The target is the divalent-cation tolerance protein CutA from Thermoprotei: MAALVVLVTAPKGDGTRIAKELLDGKVAACVNVIPGVHSSYWWEGKVEEAEEDLLIIKTTEEAYDRLEELIRRVHPYKVPEVLALRVERGLPEYLSWLEGSVSPRGQQAKA

The starting binder is an antibody Fv: VH: QVQLVQSGAEVKKPGASVKVSCKAFGYTFNPLPLHWVRQAPGQGLEWVGWIIPDSGETNYAQKFQGRVTMTRDTSISTAYMELSRLRSDDTAVYYCARAKDPRRPGLIWGQGTMVTVSS VL: DIQMTQSPSSVSASVGDRVTIACRASESIFIKLNWYQQRPGKAPQLLIYAAYHLESGVPSRFSGSGSGTDFTLTINSLQPEDFATYYCQQDLSDSLTFGGGTKLEIK

Predicted complex (target, then binder):
């Protein structure tokens, strides 16, 4: 069972709303929202620019499909940036908490 | 800036077919759907279907299954919609439309092609 | 398929009035609702995406609200250029579904 850090960009000001949706949906243990991201990207032969929020989402591989599904529904973009990175190492107590927070059985607060 | 330019108006008889073209300027096709939407005189907007220019994959509204064919020629950045077995209630302006930006929803639209079906 | 029901079908109003247009989806579309304005003889133009985000260049007198199944477009202090037809459109699925339209006419 591997922990994931998932990077998502969103329209300026939407990061906090999306973070709440993901936490309420029990598909993420923690979401950091970083405002003030200047995005540059290729689109149709030109470089386009935008101001965005960056979400740094902590979840598990087991929860990823549920996370992606919820993002598709609550994210204002048609094709949002959603990129998962595997956590190679982490503080064991943090990783244990992370798994418990997004596990369907562990979320019943039986610990 | 992407611009969609459509073929000219068509007058057809019932039972015939029509093929409308939509040429993209300012960039070639991308992996996002290009939609076809029609509007009968004095009526609302009705989705006909989409084509993904890169793959050629299509999805048609149920009402048009069996009568519509959408194709593309990527070498000239042009999409096509062909509607067969025309009837008078197919009289409409036919629009092509596609995403302006991969992140924000919403479409840019061609100028429309009037197709008139009359006996 | 997701069906979109728009009301009213037409409304008469004066310059300076406040107008509200409703759109209802047959099932939850979350915030995946766009609003378009169409002037006679022109293609539709995007006003609002994702229920409440104004498209660039759209005046602040336009606003959108709602989520789930019930959505509202509001135009504060109508201007002469706002007399047009307005369409809602669901954007949850890959197929496009439009409301029936609301024609806004000068009283």
């Amino acid at each position: 069972m591997a922990a994931l850090v998932v990077l998502v960009t969103a329209p300026k000001g939407d990061g906090t709303r999306i973070a709440k949706e993901l936490l309420d949906g029990k598909v993420a243990a923690c979401v950091n929202v970083i405002p003030g991201v200047h995005s540059s990207y290729w689109w149709e032969g030109k470089v386009e620019e935008a101001e965005e929020d960056l979400l740094i989402i902590k979840t598990t591989e087991e929860a990823y499909d549920r996370l992606e599904e919820l993002i598709r529904r609550v994210h204002p973009y048609k094709v949002p940036e959603v990129l998962a990175l595997r956590v190679e190492r982490g503080l064991p107590e943090y990783l244990s908490w992370l798994e418990g927070s997004v596990s369907p059985r562990g979320q019943q607060a039986k610990a | 800036q992407v611009q969609l330019v459509q073929s000219g108006a068509e007058v057809k008889k019932p039972g015939a077919s029509v093929k409308v073209s939509c040429k993209a300027f300012g960039y070639t096709f991308n992996p996002l759907p290009l939609h076809w939407v029609r509007q009968a005189p004095g009526q609302g907007l009705e989705w006909v279907g989409w084509i993904i220019p890169d793959s050629g994959e299509t999805n048609y509204a149920q009402k048009f299954q069996g009568r519509v064919t959408m194709t593309r020629d990527t070498s000239i950045s042009t999409a096509y919609m062909e509607l067969s077995r025309l009837r008078s209630d197919d009289t409409a302006v036919y629009y092509c439309a596609r995403a302006k930006d991969p992140r924000r929803p919403g479409l840019i639209w061609g100028q429309g092609t009037m197709v008139t079906v009359s006996s | 398929d997701i069906q979109m029901t728009q009301s009213p079908s037409s409304v008469s109003a004066s310059v300076g009035d406040r107008v509200t247009i409703a759109c209802r989806a047959s099932e939850s579309i979350f915030i995946k609702l766009n609003w378009y304005q169409q002037r006679p003889g022109k293609a539709p133009q995007l006003l609002i995406y994702a229920a409440y985000h104004l498209e660039s260049g759209v005046p602040s007198r336009f606003s959108g609200s709602g989520s789930g199944t019930d959505f509202t477009l509001t135009i504060n202090s109508l201007q002469p250029e706002d007399f047009a037809t307005y369409y809602c459109q669901q954007d949850l699925s890959d197929s496009l579904t439009f409301g029936g339209g609301t024609k806004l006419e000068i009283k």

Binder residues carry the prefix H: (heavy chain) or L: (light chain), and target residues carry none. Numbering is sequential along each chain and follows no antibody scheme. All structures and binding effects described here are computed, not measured.

The site combines a loop running from H75 to V79, a strand region bearing Y41, W43 and the adjoining E44, and the helical residues D14, R17 and R72 to V74. In the starting complex, CDR-H3 lies against Y41, W43 and the loop, while the light chain covers the helices and also reaches P76 and K78.

## Design 1: H:Y27I

All told, the H:Y27I variant is predicted to bind much like the starting design. In CDR-H1, the tyrosine only grazes E44, whereas isoleucine packs against it. Elsewhere, a backbone hydrogen bond to K78 passes from H:R103 to H:P102, and another from L:D91 disappears. The exchange brings no net gain and is not kept.

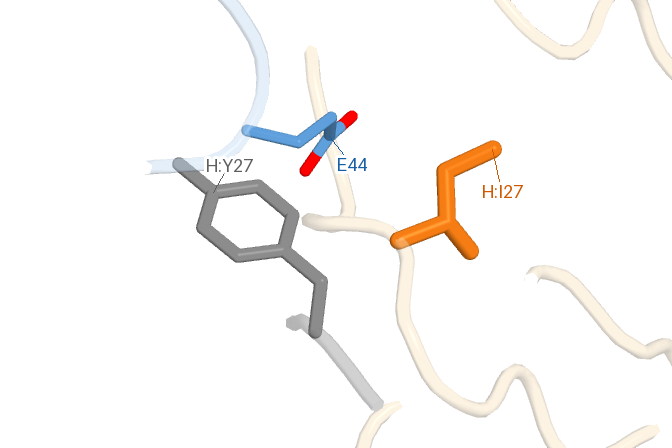
H:Y27I beside E44, with the old binder laid onto the new pose, the old side chain in gray, the new in orange and target residues in blue. Throughout, dashed lines are the polar contacts of just the one model drawn; the text counts only contacts that most of the models share.

## Design 2: H:Y27K, H:R104K

The variant with H:Y27K and H:R104K behaves in the model as a binder equivalent to the start. H:K27 has no stable partner, and H:K104 in CDR-H3 brushes Y77 as the arginine did, although H:D101 gains packing on Y41. Both replaced side chains are peripheral, which may explain the tolerance. The starting design is retained.

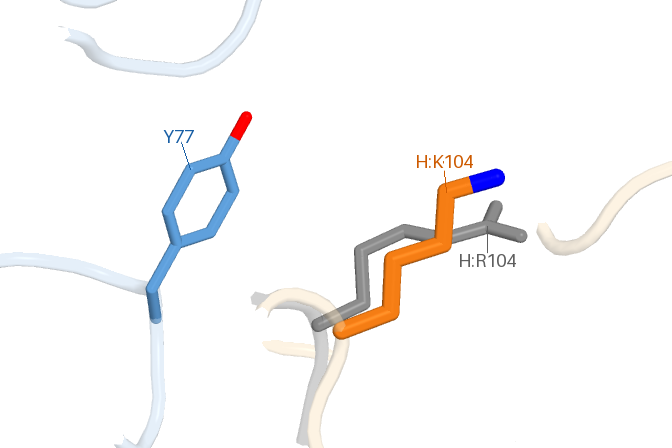
H:R104K beside Y77.

## Design 3: H:R103F, L:K32A, L:H53M

Together, H:R103F, L:K32A and L:H53M reduce predicted affinity. Originally, H:R103 packs against Y41 and Y77 and forms a salt bridge with E52. L:K32 in CDR-L1 hydrogen-bonds to the backbone of R72, H75 and Y77, and L:H53 in CDR-L2 to D14. The new side chains cannot reproduce these polar interactions, a plausible cause of the decline, but the variant cannot be placed reliably and is discarded.

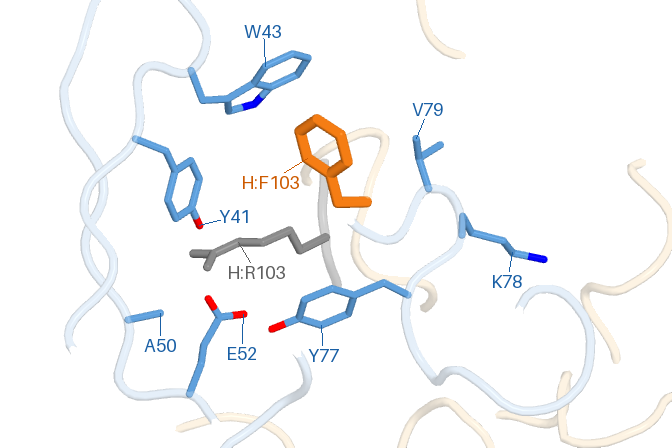
H:R103F among Y41, W43, E52, Y77 and K78.

## Design 4: H:Y27W, H:R98K, H:A99K

If H:Y27W, H:R98K and H:A99K are introduced, binding is expected to weaken. They enlarge a ring near E44, replace the arginine that forms a salt bridge with E44, and add a long, charged side chain at the base of CDR-H3. The resulting pose is too uncertain to show which matters, and none is kept.

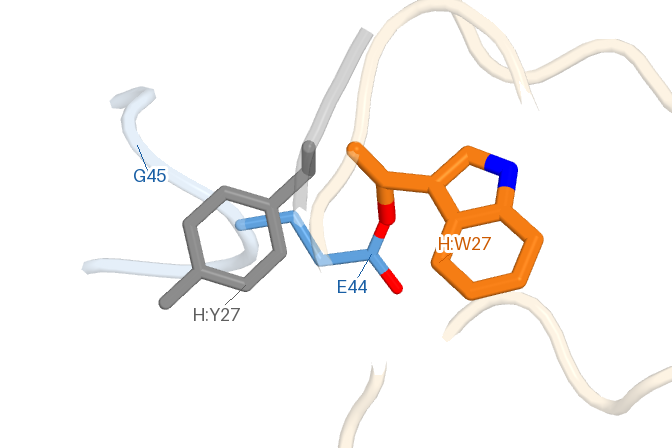
H:Y27W near E44 and G45.

## Design 5: H:Y27K

What H:Y27K alone does to predicted binding is essentially nothing. The marginal contact with E44 goes, as does the backbone hydrogen bond between H:R103 and K78. Comparison with design 2 suggests that H:R104K is also neutral in this setting. The start remains the best design so far.

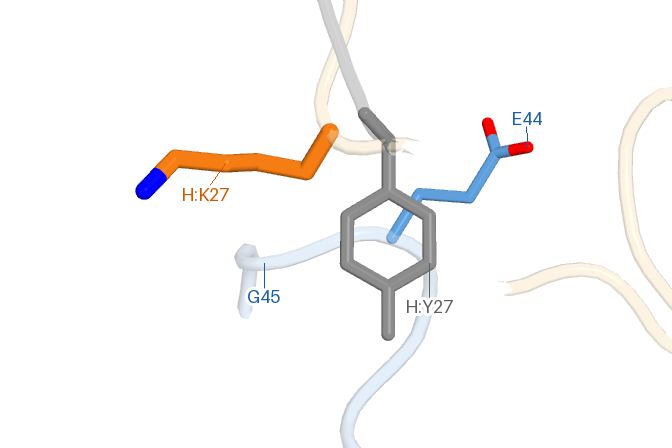
H:Y27K near E44 and G45.

## Design 6: H:R104K, H:P105A, L:F30Y

All told, the variant with H:R104K, H:P105A and L:F30Y is predicted to bind more strongly. H:A105 gives up most of the proline's contact with P76, but H:K104 and H:P102 now form backbone hydrogen bonds with K78, replacing those from H:R103 and L:D91. In CDR-L1, L:Y30 keeps the packing on R73 and extends it to V74. H:L32 also meets V79, and L:L92 meets R73.

Removing a proline may free CDR-H3 to pair with the target loop, although no substitution is isolated here. All three are carried forward.

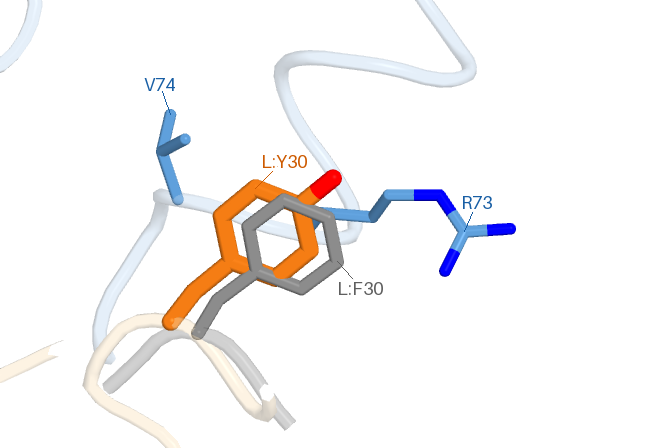
L:F30Y beside R73 and V74.

## Design 7: H:N30D

Variant H:N30D is modelled as an improved binder relative to design 6. The asparagine in CDR-H1 rests against W43, whereas the aspartate makes no lasting contact. H:Y27 takes up packing on W43 and L:Y52 on D14, while salt bridges from H:R98 to E44 and from H:R103 to E81 are lost. These mixed changes do not clearly explain the gain. The substitution is kept.

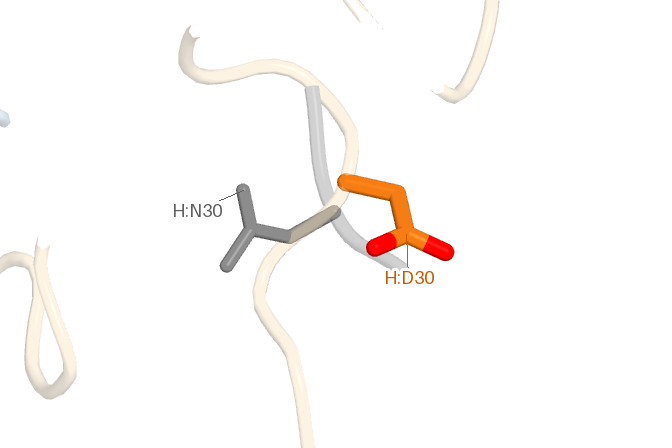
H:N30D, with the old binder laid onto the new pose and no target residue close enough to be drawn.

## Design 8: H:R103H, L:K32W

The H:R103H and L:K32W substitutions sharply reduce predicted affinity. In design 7, H:R103 lies against Y41, and L:K32 donates hydrogen bonds to the backbone of R72 and H75. A bulky indole is unlikely to fit where a slender amine reaches several carbonyls, but no dependable pose confirms this. As in design 3, the two positions change together, so their effects cannot be separated. Design 7 stands.

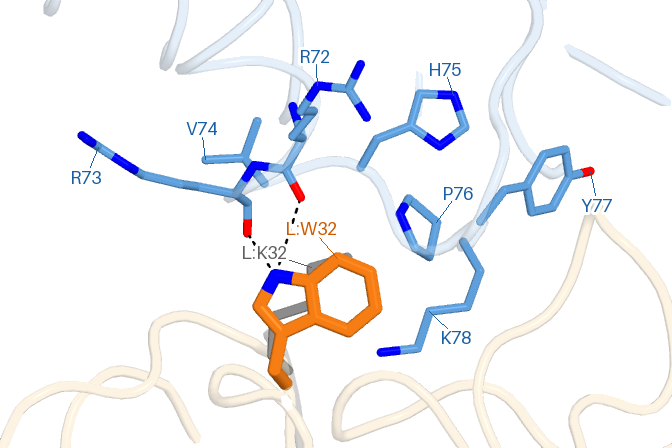
L:K32W beside the target segment from R72 to K78.

## Design 9: H:P102M, H:A105Y, L:I31W

If H:P102M, H:A105Y and L:I31W are introduced, binding is expected to weaken greatly. H:P102 packs against W43 and V79 and makes backbone hydrogen bonds with K78 and V79, while H:A105 and L:I31 both lie by P76. Three larger side chains may crowd the target loop, though the variant has no reliable pose to inspect. It is set aside.

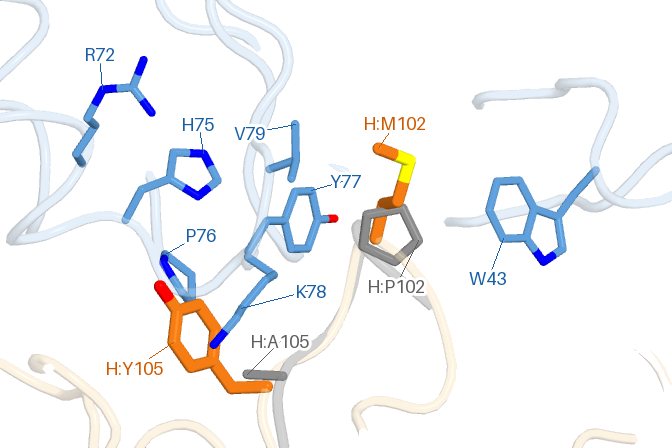
H:P102M and H:A105Y near W43, R72 and the loop from H75 to V79.

## Design 10: H:Y27K, H:D101I

What H:Y27K with H:D101I does to predicted binding, relative to design 7, is improve it. H:D101 touches W43 but holds its negative charge close to E48. Isoleucine removes that likely repulsion and packs against both W43 and K78. H:K27 keeps the tyrosine's contacts with W43 and E44 and adds a backbone hydrogen bond to E44.

H:P102 trades its contacts with K78 and V79 for packing on Y41, while H:F29 reaches V79 and H:A99 reaches K78. The earlier neutrality of H:Y27K hints that isoleucine matters more, but that test had a different background. Both substitutions enter the best design so far.

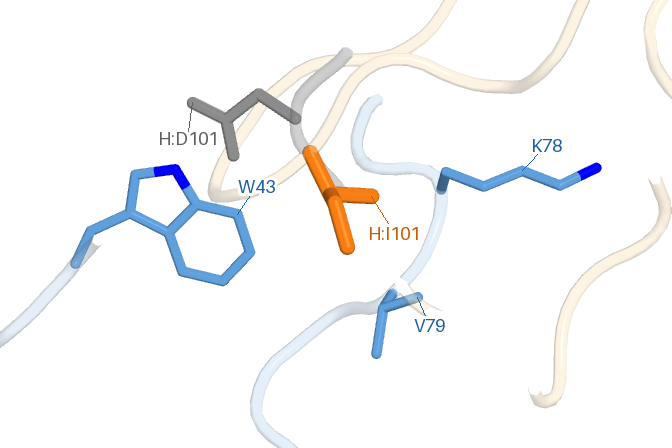
H:D101I beside W43, K78 and V79.

## Design 11: H:K104R, H:A105P

All told, the variant with H:K104R and H:A105P, which restores two starting residues, is predicted to bind far more weakly. Proline packs against P76 and Y77, but H:R104 lacks the backbone hydrogen bond to K78, H:K27 leaves E44 and H:F29 leaves V79. New hydrogen bonds to T9, Y77 and V79 do not compensate. The result supports the inference that this pair shapes how CDR-H3 meets the loop. Design 10 is retained.

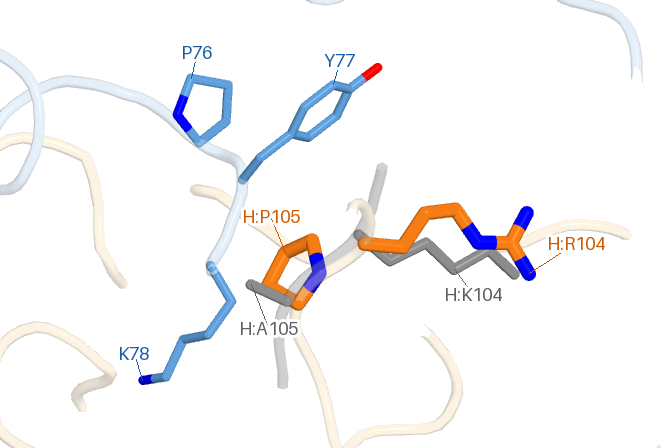
H:K104R and H:A105P beside P76, Y77 and K78.

## Design 12: H:F29K, L:Y30F

The variant with H:F29K and L:Y30F behaves in the model as a compromised binder. Lysine in CDR-H1 loses the phenylalanine's contact with V79, and nearby H:K27 loses its hydrogen bond to E44. L:F30 still covers R73 and V74. The visible losses lie in the heavy chain, but a role for the missing tyrosine hydroxyl cannot be excluded. Neither substitution is kept.

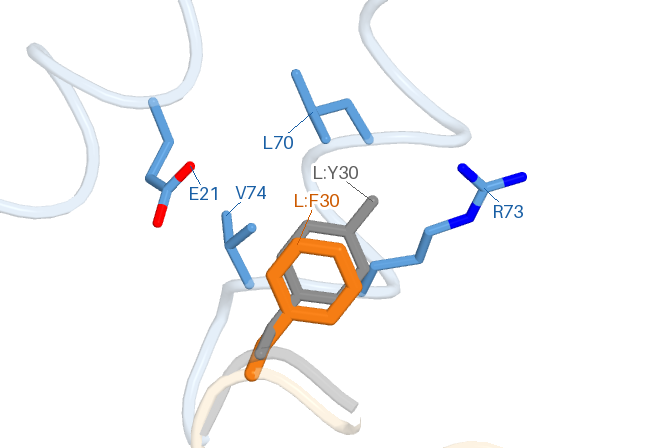
L:Y30F among E21, L70, R73 and V74.

## Design 13: H:K104Y, L:L92D

The H:K104Y and L:L92D substitutions greatly reduce computed affinity. Tyrosine preserves the backbone hydrogen bond with K78, and aspartate in CDR-L3 replaces packing on R73 with a salt bridge. However, L:D94 loses its salt bridge with K78, H:F29 leaves V79, and H:V2 takes over the hydrogen bond to E44 from H:K27. The new ion pair may not repay the cost of desolvating it, though the contacts do not fully explain so large a decline. Design 10 stands.

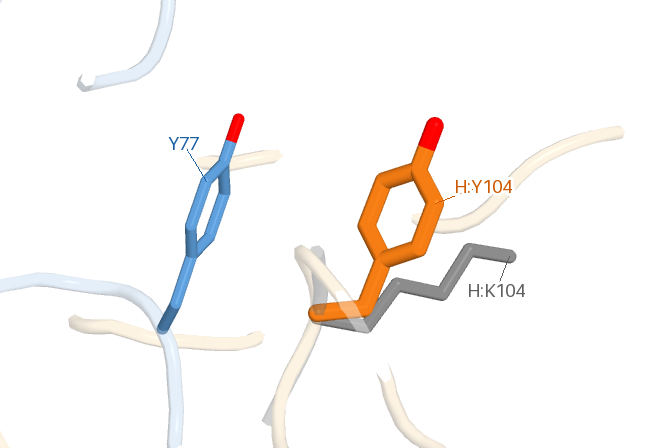
H:K104Y beside Y77.

## Design 14: H:I101L, L:Y52F

If H:I101L and L:Y52F are introduced, binding is expected to weaken greatly, conservative as both appear. Leucine scarcely reaches W43 and no longer packs on K78. In CDR-L2, phenylalanine rests against R17 but lacks the hydroxyl for hydrogen bonds to D14 and R17. CDR-H1 also loses contacts with E44 and V79, despite some gains in CDR-H3. Side-chain branching, the hydroxyl or both may be responsible, and the pair is rejected.

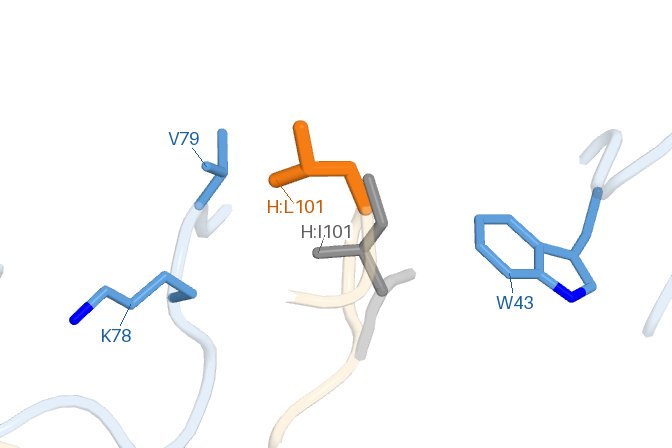
H:I101L near W43, K78 and V79.

## Design 15: L:I31H

Relative to the best design so far, L:I31H reduces predicted binding. Isoleucine in CDR-L1 sits against V74 and P76, whereas histidine packs against R17 and hydrogen-bonds to it. Contacts from H:Q1 to E44 and from H:F29 to V79 also lapse. The new polar interaction seems a poor exchange for covering a nonpolar patch, and isoleucine stays.

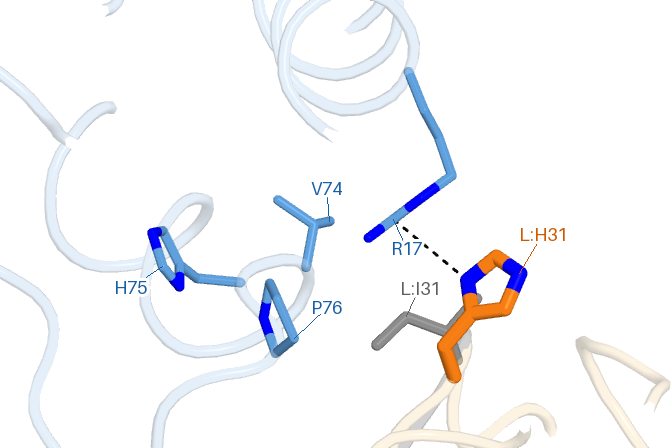
L:I31H among R17, V74, H75 and P76.

## Design 16: H:F29L

All told, the H:F29L variant is predicted to bind about as well as design 10. Leucine makes no persistent contact with V79, so that contact appears dispensable. Its loss alone is therefore unlikely to explain design 12, where the added charge or L:Y30F is a likelier cause. The substitution is not adopted.

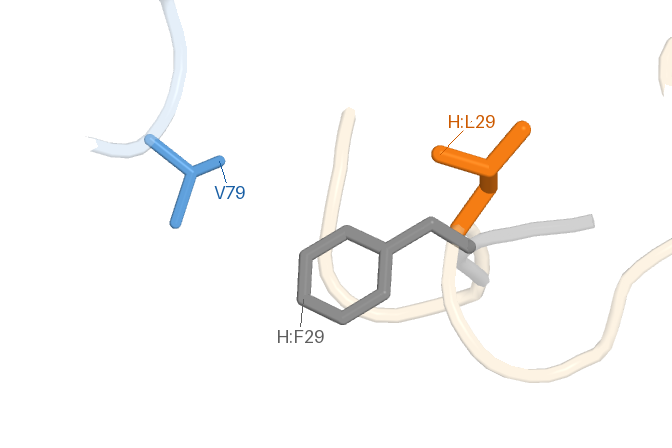
H:F29L near V79.

## What the predictions favor

The overall best is design 10, which carries H:Y27K, H:N30D, H:D101I, H:R104K, H:P105A and L:F30Y. It has a confidently modelled interface and is predicted to bind far better than the start.

Its sequence is: VH: QVQLVQSGAEVKKPGASVKVSCKAFGKTFDPLPLHWVRQAPGQGLEWVGWIIPDSGETNYAQKFQGRVTMTRDTSISTAYMELSRLRSDDTAVYYCARAKIPRKAGLIWGQGTMVTVSS VL: DIQMTQSPSSVSASVGDRVTIACRASESIYIKLNWYQQRPGKAPQLLIYAAYHLESGVPSRFSGSGSGTDFTLTINSLQPEDFATYYCQQDLSDSLTFGGGTKLEIK

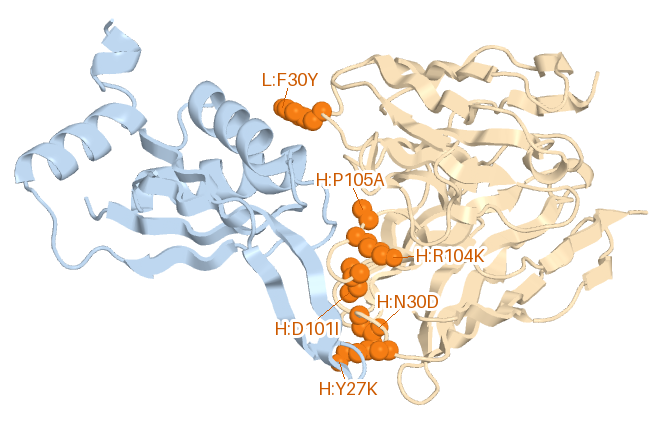
The whole final complex, with the target in pale blue, the binder in pale orange and side chains that differ from the start as orange spheres.

The predictions favor a CDR-H3 that packs against Y41 and W43 while pairing with the backbone of K78. In the best design, nonpolar H:I101 replaces an acid near E48, compact H:P102 meets both rings, and H:R103 forms salt bridges with E52 and E81. H:K104 with H:A105 is strongly preferred to the original arginine and proline. In CDR-H1, H:D30 is favored over asparagine for reasons that remain unclear, and H:F29 can give way to leucine.

In the light chain, the best design offers an amine at L:K32 for the target's backbone, a nonpolar side chain at L:I31 for V74 and P76, and a hydroxyl at L:Y52 for D14 and R17. L:Y30 and L:L92 pack against R73, and the acids L:D91 and L:D94 pair with K78. Of these positions, only L:I31 is tested alone.

The predictions disfavor adding bulk around P76, replacing H:R103 and L:K32 together, and exchanging nonpolar packing for a single new polar contact in the light chain. Most of these cautions rest on combined substitutions and apply most firmly to those combinations.